The target was a DUF2710 domain-containing protein from Actinomycetes.

Target sequence: MSGPDSRAELSDKDLVESVLRDLREAAEKWEALVAEAENTTYSVDLGDVRAVANSDGRLLELTLHPCVVSDYTYSELSERLNVVFTALREEAESDFEARYGSSHR

Starting nanobody, numbered sequentially along the chain: EVKLVESGGGLVQPGGSLRLSCAASGFTFSRYVMAWYRQTPGKQRDLVADITSSGVTFYGDSVKGRFTISRDNTKNTVYLQMNSLKPEDTAVYYCTAVFLGSGPGGDGGASWGQGTQVTVSS

Modelled complex:
């Protein structure tokens, strides 16, 4: 394993191994960040409508109070859903910026 | 230490106008849906209007076309312009911030101000 030439080879080998270890650690950190982002959900509850979405904007849950179903016109429902989905999108954008945007520059 | 302080209430004749203000502190105002609710004695609070951080709005049927909600994110203030006031608009008006949740266990909630009285009488 070692001999007279091994000190020069250990120096070069140590550098290569250090770089490879750093790259592996960065890849593992990236995989953890991706998994964290995919598992993040956002919720809003305005009383009459509750919704949950993930970071990709996929709607996971939508709950309408019975009064919405029975009393809202389609136009009123559309207006209400615009508030709900806008609030979800704004929270997801703000959370993404807080987690990943400014601190990694 | 969320604080919401309403102002601008008072006595006004039918057909008159008032502008309510709500000064907010203790949280990042621009991240929240802001709302006005009102309550008459013996009844539950009714949604008057709400507004997202970017300005998307919703109004209760009884006030649509007469009331306008707005916000100024630089002043941490939400407003309610009330025109063509009717006796039925008499209530205590409350400002609220709807807290939004993220991640596992994140829940939305609400913080409320102490209210301002609006009285519309002939």
């Amino acid at each position: 394993m070692s001999g007279p030439d091994s000190r020069a080879e250990l120096s070069d080998k140590d550098l290569v191994e250090s770089v490879l270890r750093d790259l592996r650690e960065a890849a593992e950190k990236w995989e953890a960040l991706v998994a964290e982002a995919e598992n993040t959900t956002y919720s809003v509850d305005l009383g009459d409508v509750r919704a949950v979405a993930n970071s990709d904007g996929r709607l996971l849950e939508l709950t309408l109070h019975p009064c919405v179903v029975s009393d809202y016109t389609y136009s009123e429902l559309s207006e209400r859903l615009n508030v709900v989905f806008t609030a979800l999108r704004e929270e997801a954008e703000s959370d993404f910026e807080a987690r990943y945007g400014s601190s990694h520059r | 230490e969320v604080k919401l302080v309403e102002s601008g209430g008072g006595l006004v004749q039918p057909g008159g106008s008032l502008r309510l203000s709500c000064a907010a502190s203790g949280f990042t105002f621009s991240r929240y849906v802001m709302a006005w609710y009102r309550q008459t004695p013996g009844k539950q609070r009714d949604l008057v209007a709400d507004i997202t951080s970017s300005g998307v709005t919703f109004y209760g049927d009884s006030v649509k076309g007469r009331f306008t909600i707005s916000r100024d994110n630089t002043k941490n203030t939400v407003y309610l312009q009330m025109n063509s006031l009717k006796p039925e608009d008499t209530a205590v008006y409350y400002c609220t911030a709807v807290f939004l949740g993220s991640g596992p266990g994140g829940d939305g909630g609400a913080s409320w101000g102490q209210g301002t009285q609006v009285t519309v009488s002939s």

All structures and binding outcomes here were computed, not measured.

Round 1 made the substitution F58Y. In the starting binder, F58 of CDR2 lay against target Y72, E79 and R80. Predicted verdict: strongly destabilizing for binding. The tyrosine kept its contacts with E79 and R80 but lost Y72. Since only a hydroxyl had been added, the site probably could not accommodate that polar group without shifting the ring. The starting design remained the current lead.

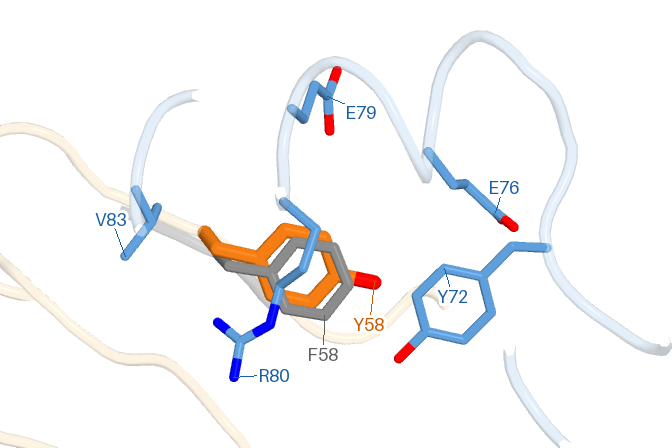
F58Y near target Y72, E79 and R80, with the old side chain in gray, the new one in orange and target residues in blue. Only one of the repeated predictions is pictured each time, with dashes for its possible hydrogen bonds; the description keeps to bonds found in a majority of the models.

Round 2 tested R31Y+S54T. R31 in CDR1 formed a salt bridge with target E91 and touched S94, while S54 in CDR2 hydrogen-bonded to target E90 through both backbone and side chain. Against the current lead, predicted binding was judged far worse. The variant could not be placed reliably on the target. Loss of the charge pair or crowding by threonine's methyl group could have been responsible, but the two effects were not separated.

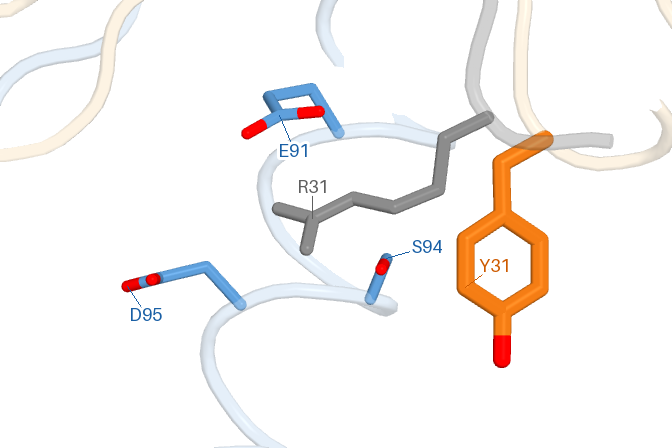
R31Y with target E91, S94 and D95.

Round 3 introduced D50Q in CDR2, where the aspartate formed a salt bridge with target R80. With this substitution in the binder, predicted affinity fell sharply, and no dependable binding pose emerged. Glutamine can hydrogen-bond but is longer and uncharged, which suggested that the target arginine needed a short, negative partner.

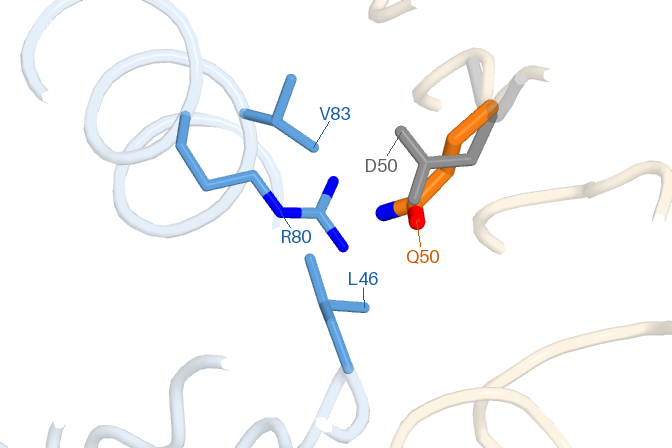
D50Q laid onto the earlier design's pose, with target L46, R80 and V83.

Round 4 made the change V98L+L100K in CDR3. V98 rested on target L46, and L100 on target V44, A87 and E91. Predicted verdict: neutral for binding. Both new residues kept those contacts, and K100 added a salt bridge to target E90. Hydrogen bonds also appeared from binder T52 to target E90 and between the backbones of binder F99 and target D45. Lysine's carbon chain apparently stood in for leucine, while the cost of partly burying its charge may have offset the new bonds. The pair was not kept.

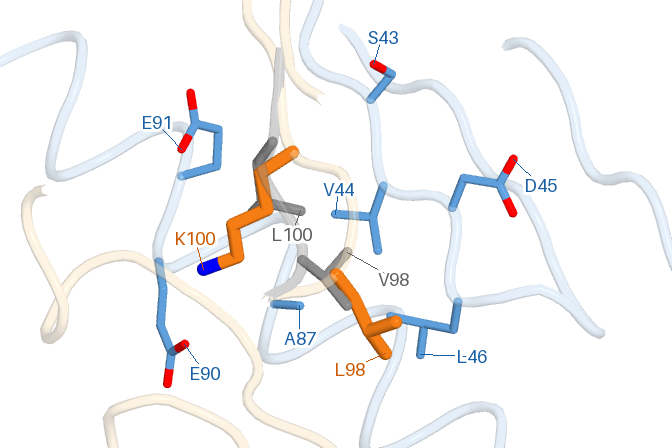
V98L+L100K with target V44, L46, A87, E90 and E91.

Round 5 tested F58D, replacing the CDR2 ring that lay against target Y72, E79 and R80. The variant's modelled binding was judged far worse than the current lead's, and its position on the target was uncertain. Aspartate removed the broad aromatic surface and would have brought a negative charge near target E76 and E79, both plausible penalties.

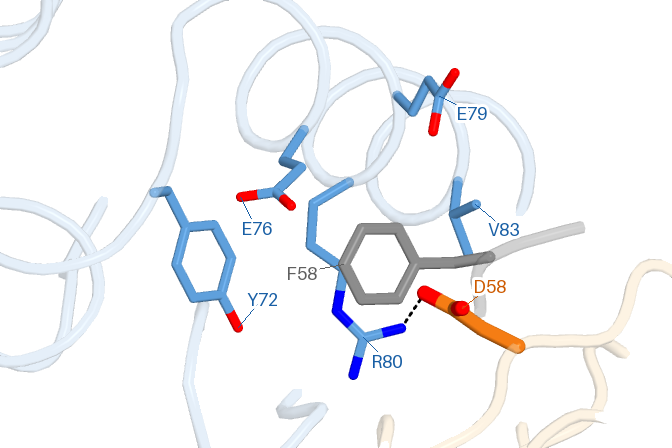
F58D with target Y72, E76, E79 and R80.

Round 6 introduced T52S in CDR2, where threonine sat against V83 and T86 on a target helix. With serine in its place, computed affinity dropped steeply, and no reliable complex was obtained. Serine retains the hydroxyl and lacks only a methyl group, so that small piece of nonpolar packing, or the shape imposed by threonine's branching, probably mattered.

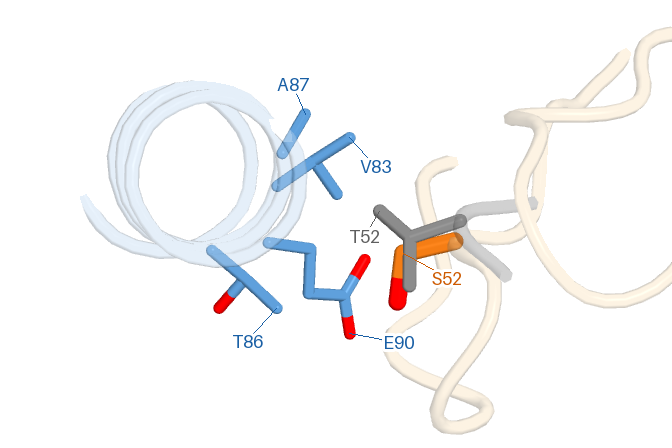
T52S with target V83, T86, A87 and E90.

Round 7 combined two substitutions, F58T+S102G. F58 covered target Y72, E79 and R80, and S102 in CDR3 touched target Y42. Predicted verdict: strongly destabilizing for binding. The pose was too uncertain to assign contacts. Loss of the ring fitted the earlier results at position 58, although glycine could also have loosened CDR3.

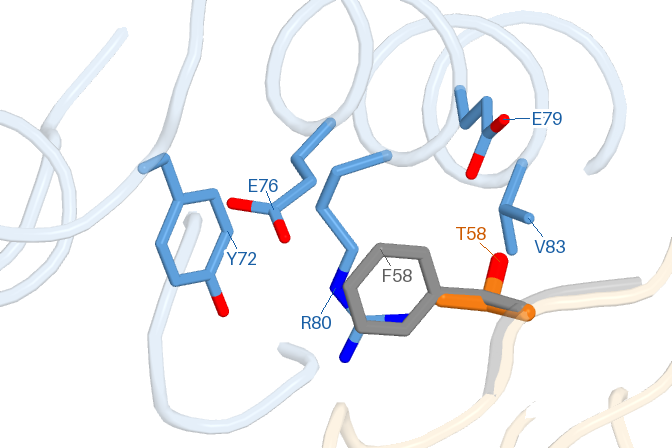
F58T laid onto the earlier design's pose, with target Y72, E79 and R80.

Round 8 tested G103Q in CDR3, where the glycine backbone hydrogen-bonded to the backbone of T41 in a target strand. Compared with the current lead, predicted binding was judged equivalent. Q103 had no consistent contact with the target, so the bond to T41 seemed dispensable. The substitution was not carried forward.

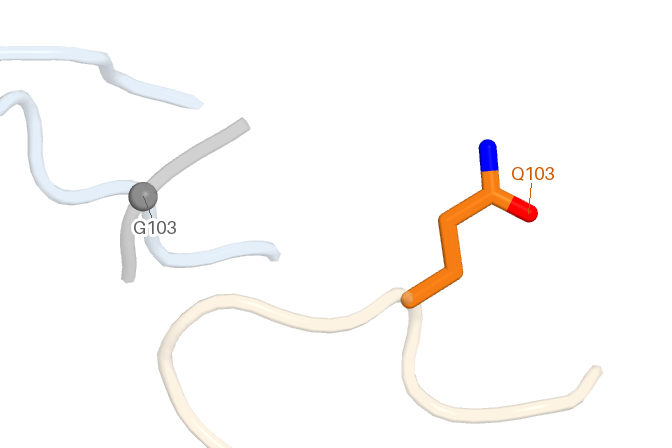
G103Q with the old binder laid onto the new pose and no target residue near enough to draw.

Round 9 introduced V56F in CDR2, where valine fitted against N82, V83 and T86 on the target helix. When phenylalanine went in, expected affinity fell a long way. No trustworthy pose was found. The ring was probably too large for a close-fitting spot that suited a compact, branched side chain.

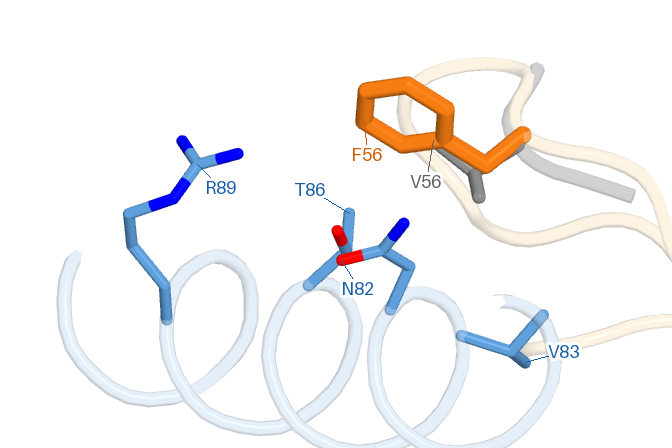
V56F laid onto the earlier design's pose, with target N82, V83, T86 and R89.

Round 10 made the substitution G106L at a CDR3 glycine that only grazed target S43. Predicted verdict: neutral for binding. L106 hydrogen-bonded to S43 through its backbone, but the added hydrophobic side chain apparently found nothing useful to cover. The starting design was still the current lead.

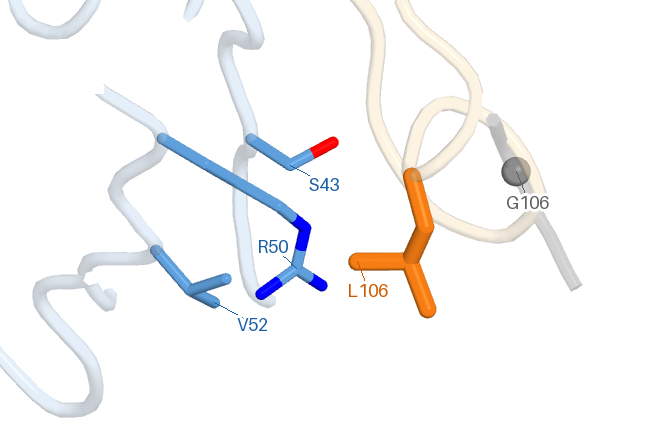
G106L with the old binder laid onto the new pose, beside target S43, R50 and V52.

Round 11 tested R31K, changing the CDR1 arginine that paired with target E91 and leaned on S94. The variant's predicted binding was judged worse than the current lead's. Lysine made a hydrogen bond to S94 but lost the salt bridge. Positive charge alone therefore seemed insufficient, and arginine's longer reach and broad guanidinium group probably suited E91 better.

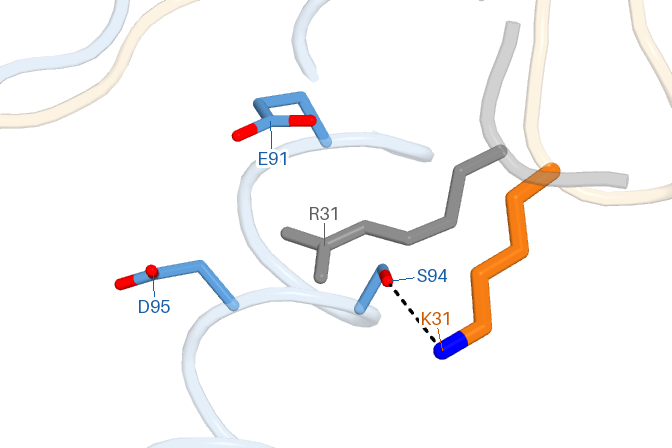
R31K with target E91, S94 and D95.

Round 12 introduced G108P in CDR3, where glycine made only glancing contact with target S43. With proline in the binder, predicted affinity rose. P108 lay along target strand residues S43, V44 and D45, and binder L100 gained a contact with target L88. Proline likely helped by supplying a packing surface and by stiffening a glycine-rich loop, which would then lose less freedom on binding. The G108P variant became the current lead.

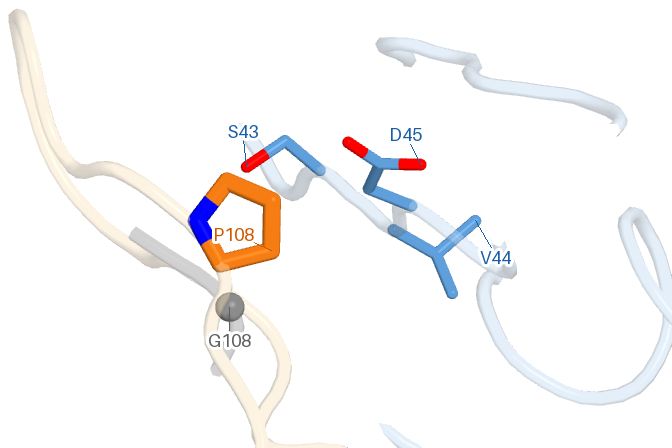
G108P with target S43, V44 and D45.

Round 13 added P104T to that lead. P104 in CDR3 had no persistent contact with the target. Predicted verdict: neutral for binding. T104 reached target D95, but binder L100 lost its contacts with target A87 and L88, and framework residue Y37 lost a hydrogen bond to the backbone of target L46. The local gain and the losses elsewhere may have cancelled, and the current lead was unchanged.

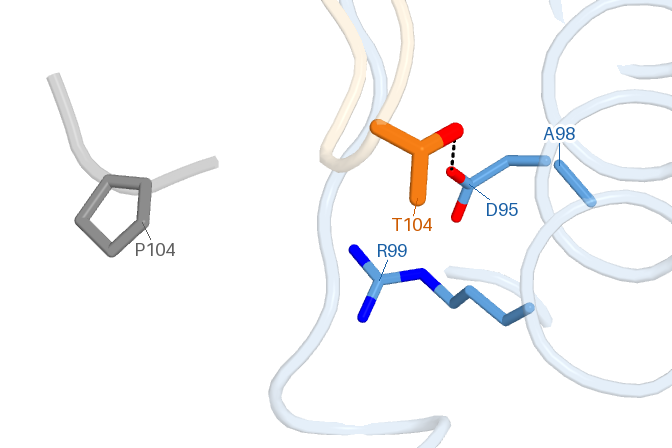
P104T with the old binder laid onto the new pose, beside target D95, A98 and R99.

Round 14 tested D50K+G101Y. D50 in CDR2 paired with target R80, and G101 in CDR3 shared a backbone-to-backbone hydrogen bond with target S43. Set against the current lead, modelled binding was judged far worse, and no credible pose remained. Lysine would have faced R80 with a like charge, consistent with the need for an acid suggested by D50Q. Tyrosine might also have crowded the strand pairing, but its share could not be determined.

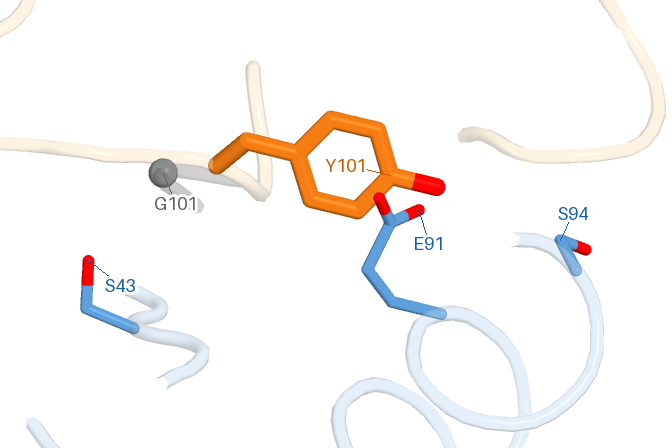
G101Y laid onto the earlier design's pose, with target S43, E91 and S94.

Round 15 introduced P104T+G105N at adjacent CDR3 positions, neither of which held a stable contact with the target. With both in the binder, computed affinity rose. T104 hydrogen-bonded to target D95 through backbone and side chain and lay against D95 and A98, while N105 touched target E91. P104T alone had been neutral on the same lead, so G105N made the difference, either by itself or in cooperation with the threonine. Replacing glycine may have favored a loop shape that presented T104 to the helix. G108P+P104T+G105N became the current lead.

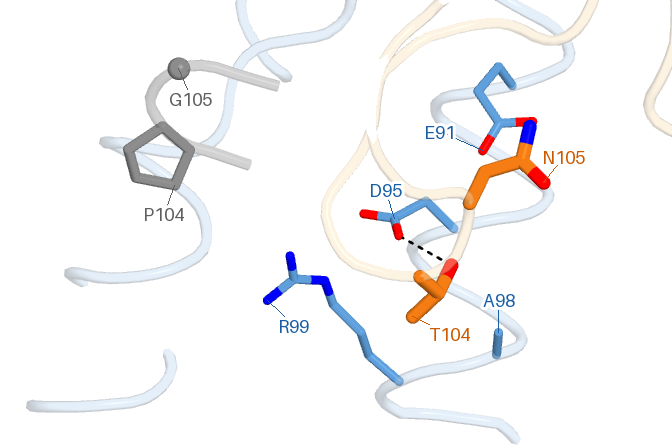
P104T+G105N with the old binder laid onto the new pose, beside target E91, D95, A98 and R99.

Round 16 made the substitution S53H in CDR2. In the current lead, S53 hydrogen-bonded to target E90 through its backbone. Predicted verdict: neutral for binding. H53 preserved that bond, probably because a main-chain contact depends little on the side chain as long as there is room for it. Serine was retained.

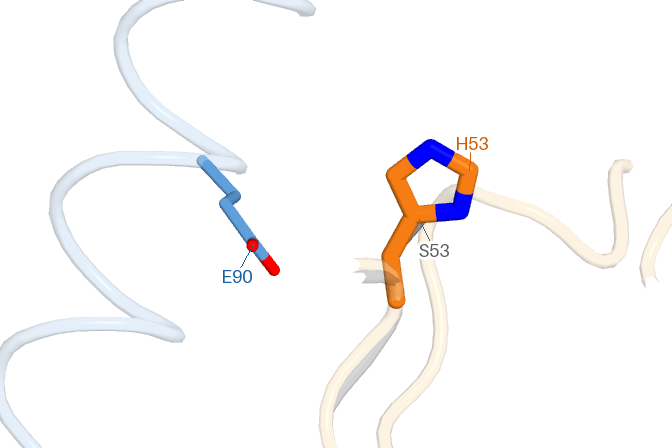
S53H with target E90.

Round 17 tested S102D+T104S in CDR3. By then S102 touched target Y42, E91 and D95 and hydrogen-bonded to both acids, while T104 bonded to target D95 and rested on A98. Predicted binding was judged far worse than the current lead's. D102 only brushed E91, and S104 had no lasting target contact. Binder Y37 also lost its bond to target L46, and binder L100 its contact with target L88. Aspartate was probably repelled by the acids that had accepted serine's hydrogen bonds, although losing the methyl group at 104 could have contributed.

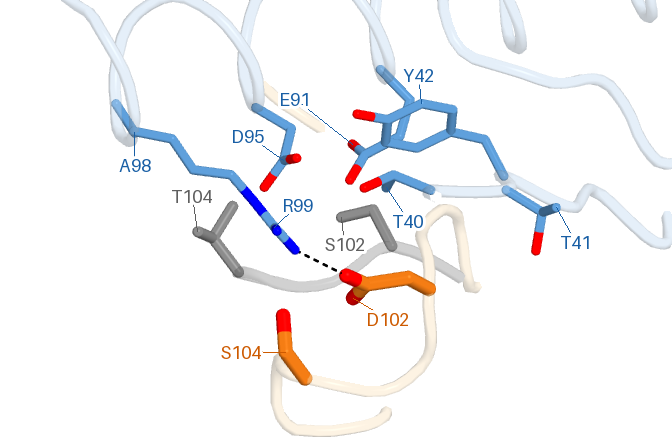
S102D+T104S with target Y42, E91, D95 and A98.

Round 18 introduced V98I in CDR3, where valine lay against target L46. With isoleucine in the binder, expected affinity held. I98 kept the same contact, as leucine had in round 4, suggesting that this site accepted a slightly larger aliphatic side chain without benefiting from it. Valine was retained.

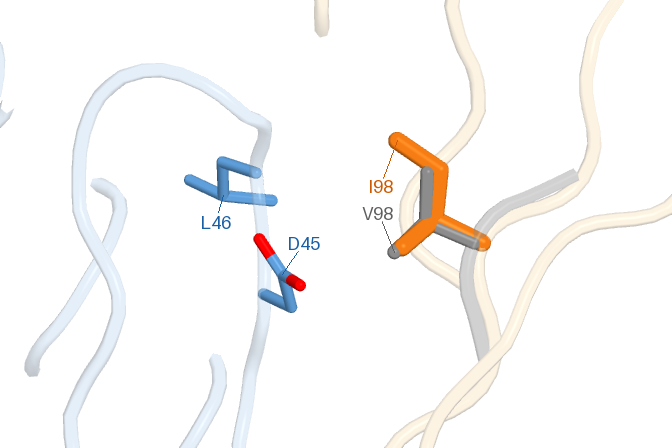
V98I with target D45 and L46.

The best design overall was P104T+G105N+G108P. It had a confidently modelled interface and was predicted to bind far better than the starting nanobody.

Final sequence: EVKLVESGGGLVQPGGSLRLSCAASGFTFSRYVMAWYRQTPGKQRDLVADITSSGVTFYGDSVKGRFTISRDNTKNTVYLQMNSLKPEDTAVYYCTAVFLGSGTNGDPGASWGQGTQVTVSS

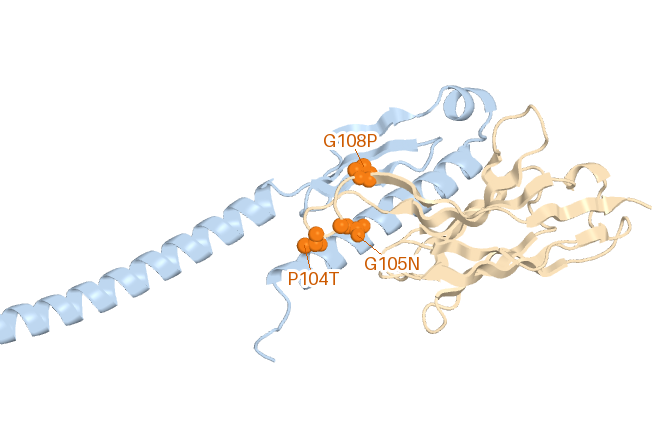
The whole final complex, with the target in pale blue, the binder in pale orange and the side chains that differ from the start as orange spheres.

Taken together, the predictions favored a closely fitted CDR2 against the target helix: an acid at binder position 50 for target R80, compact branched residues at 52 and 56 for target V83 and T86, and phenylalanine at 58 for target Y72, E79 and R80. Binder positions 53 and 54 supplied hydrogen bonds to target E90, with histidine tolerated at 53. In CDR1, arginine at 31 was preferred for pairing with target E91.

In CDR3, the predictions favored an aliphatic residue at 98 against target L46, a side chain with a substantial nonpolar portion at 100, and backbone pairing between G101 and target S43. The predicted gains came from further along this loop, through proline at 108 and the neutral polar pair T104 and N105, which joined S102 in facing target E91 and D95. The strand contacts of P108 were not evident in the final model, so its lasting contribution may have been loop shape.

The changes to avoid, according to the predictions, were removing or reversing the charge at binder position 50, trimming T52, putting a bulky ring at 56, replacing F58 or R31 even with close relatives, and probably placing an acid opposite target E91 and D95.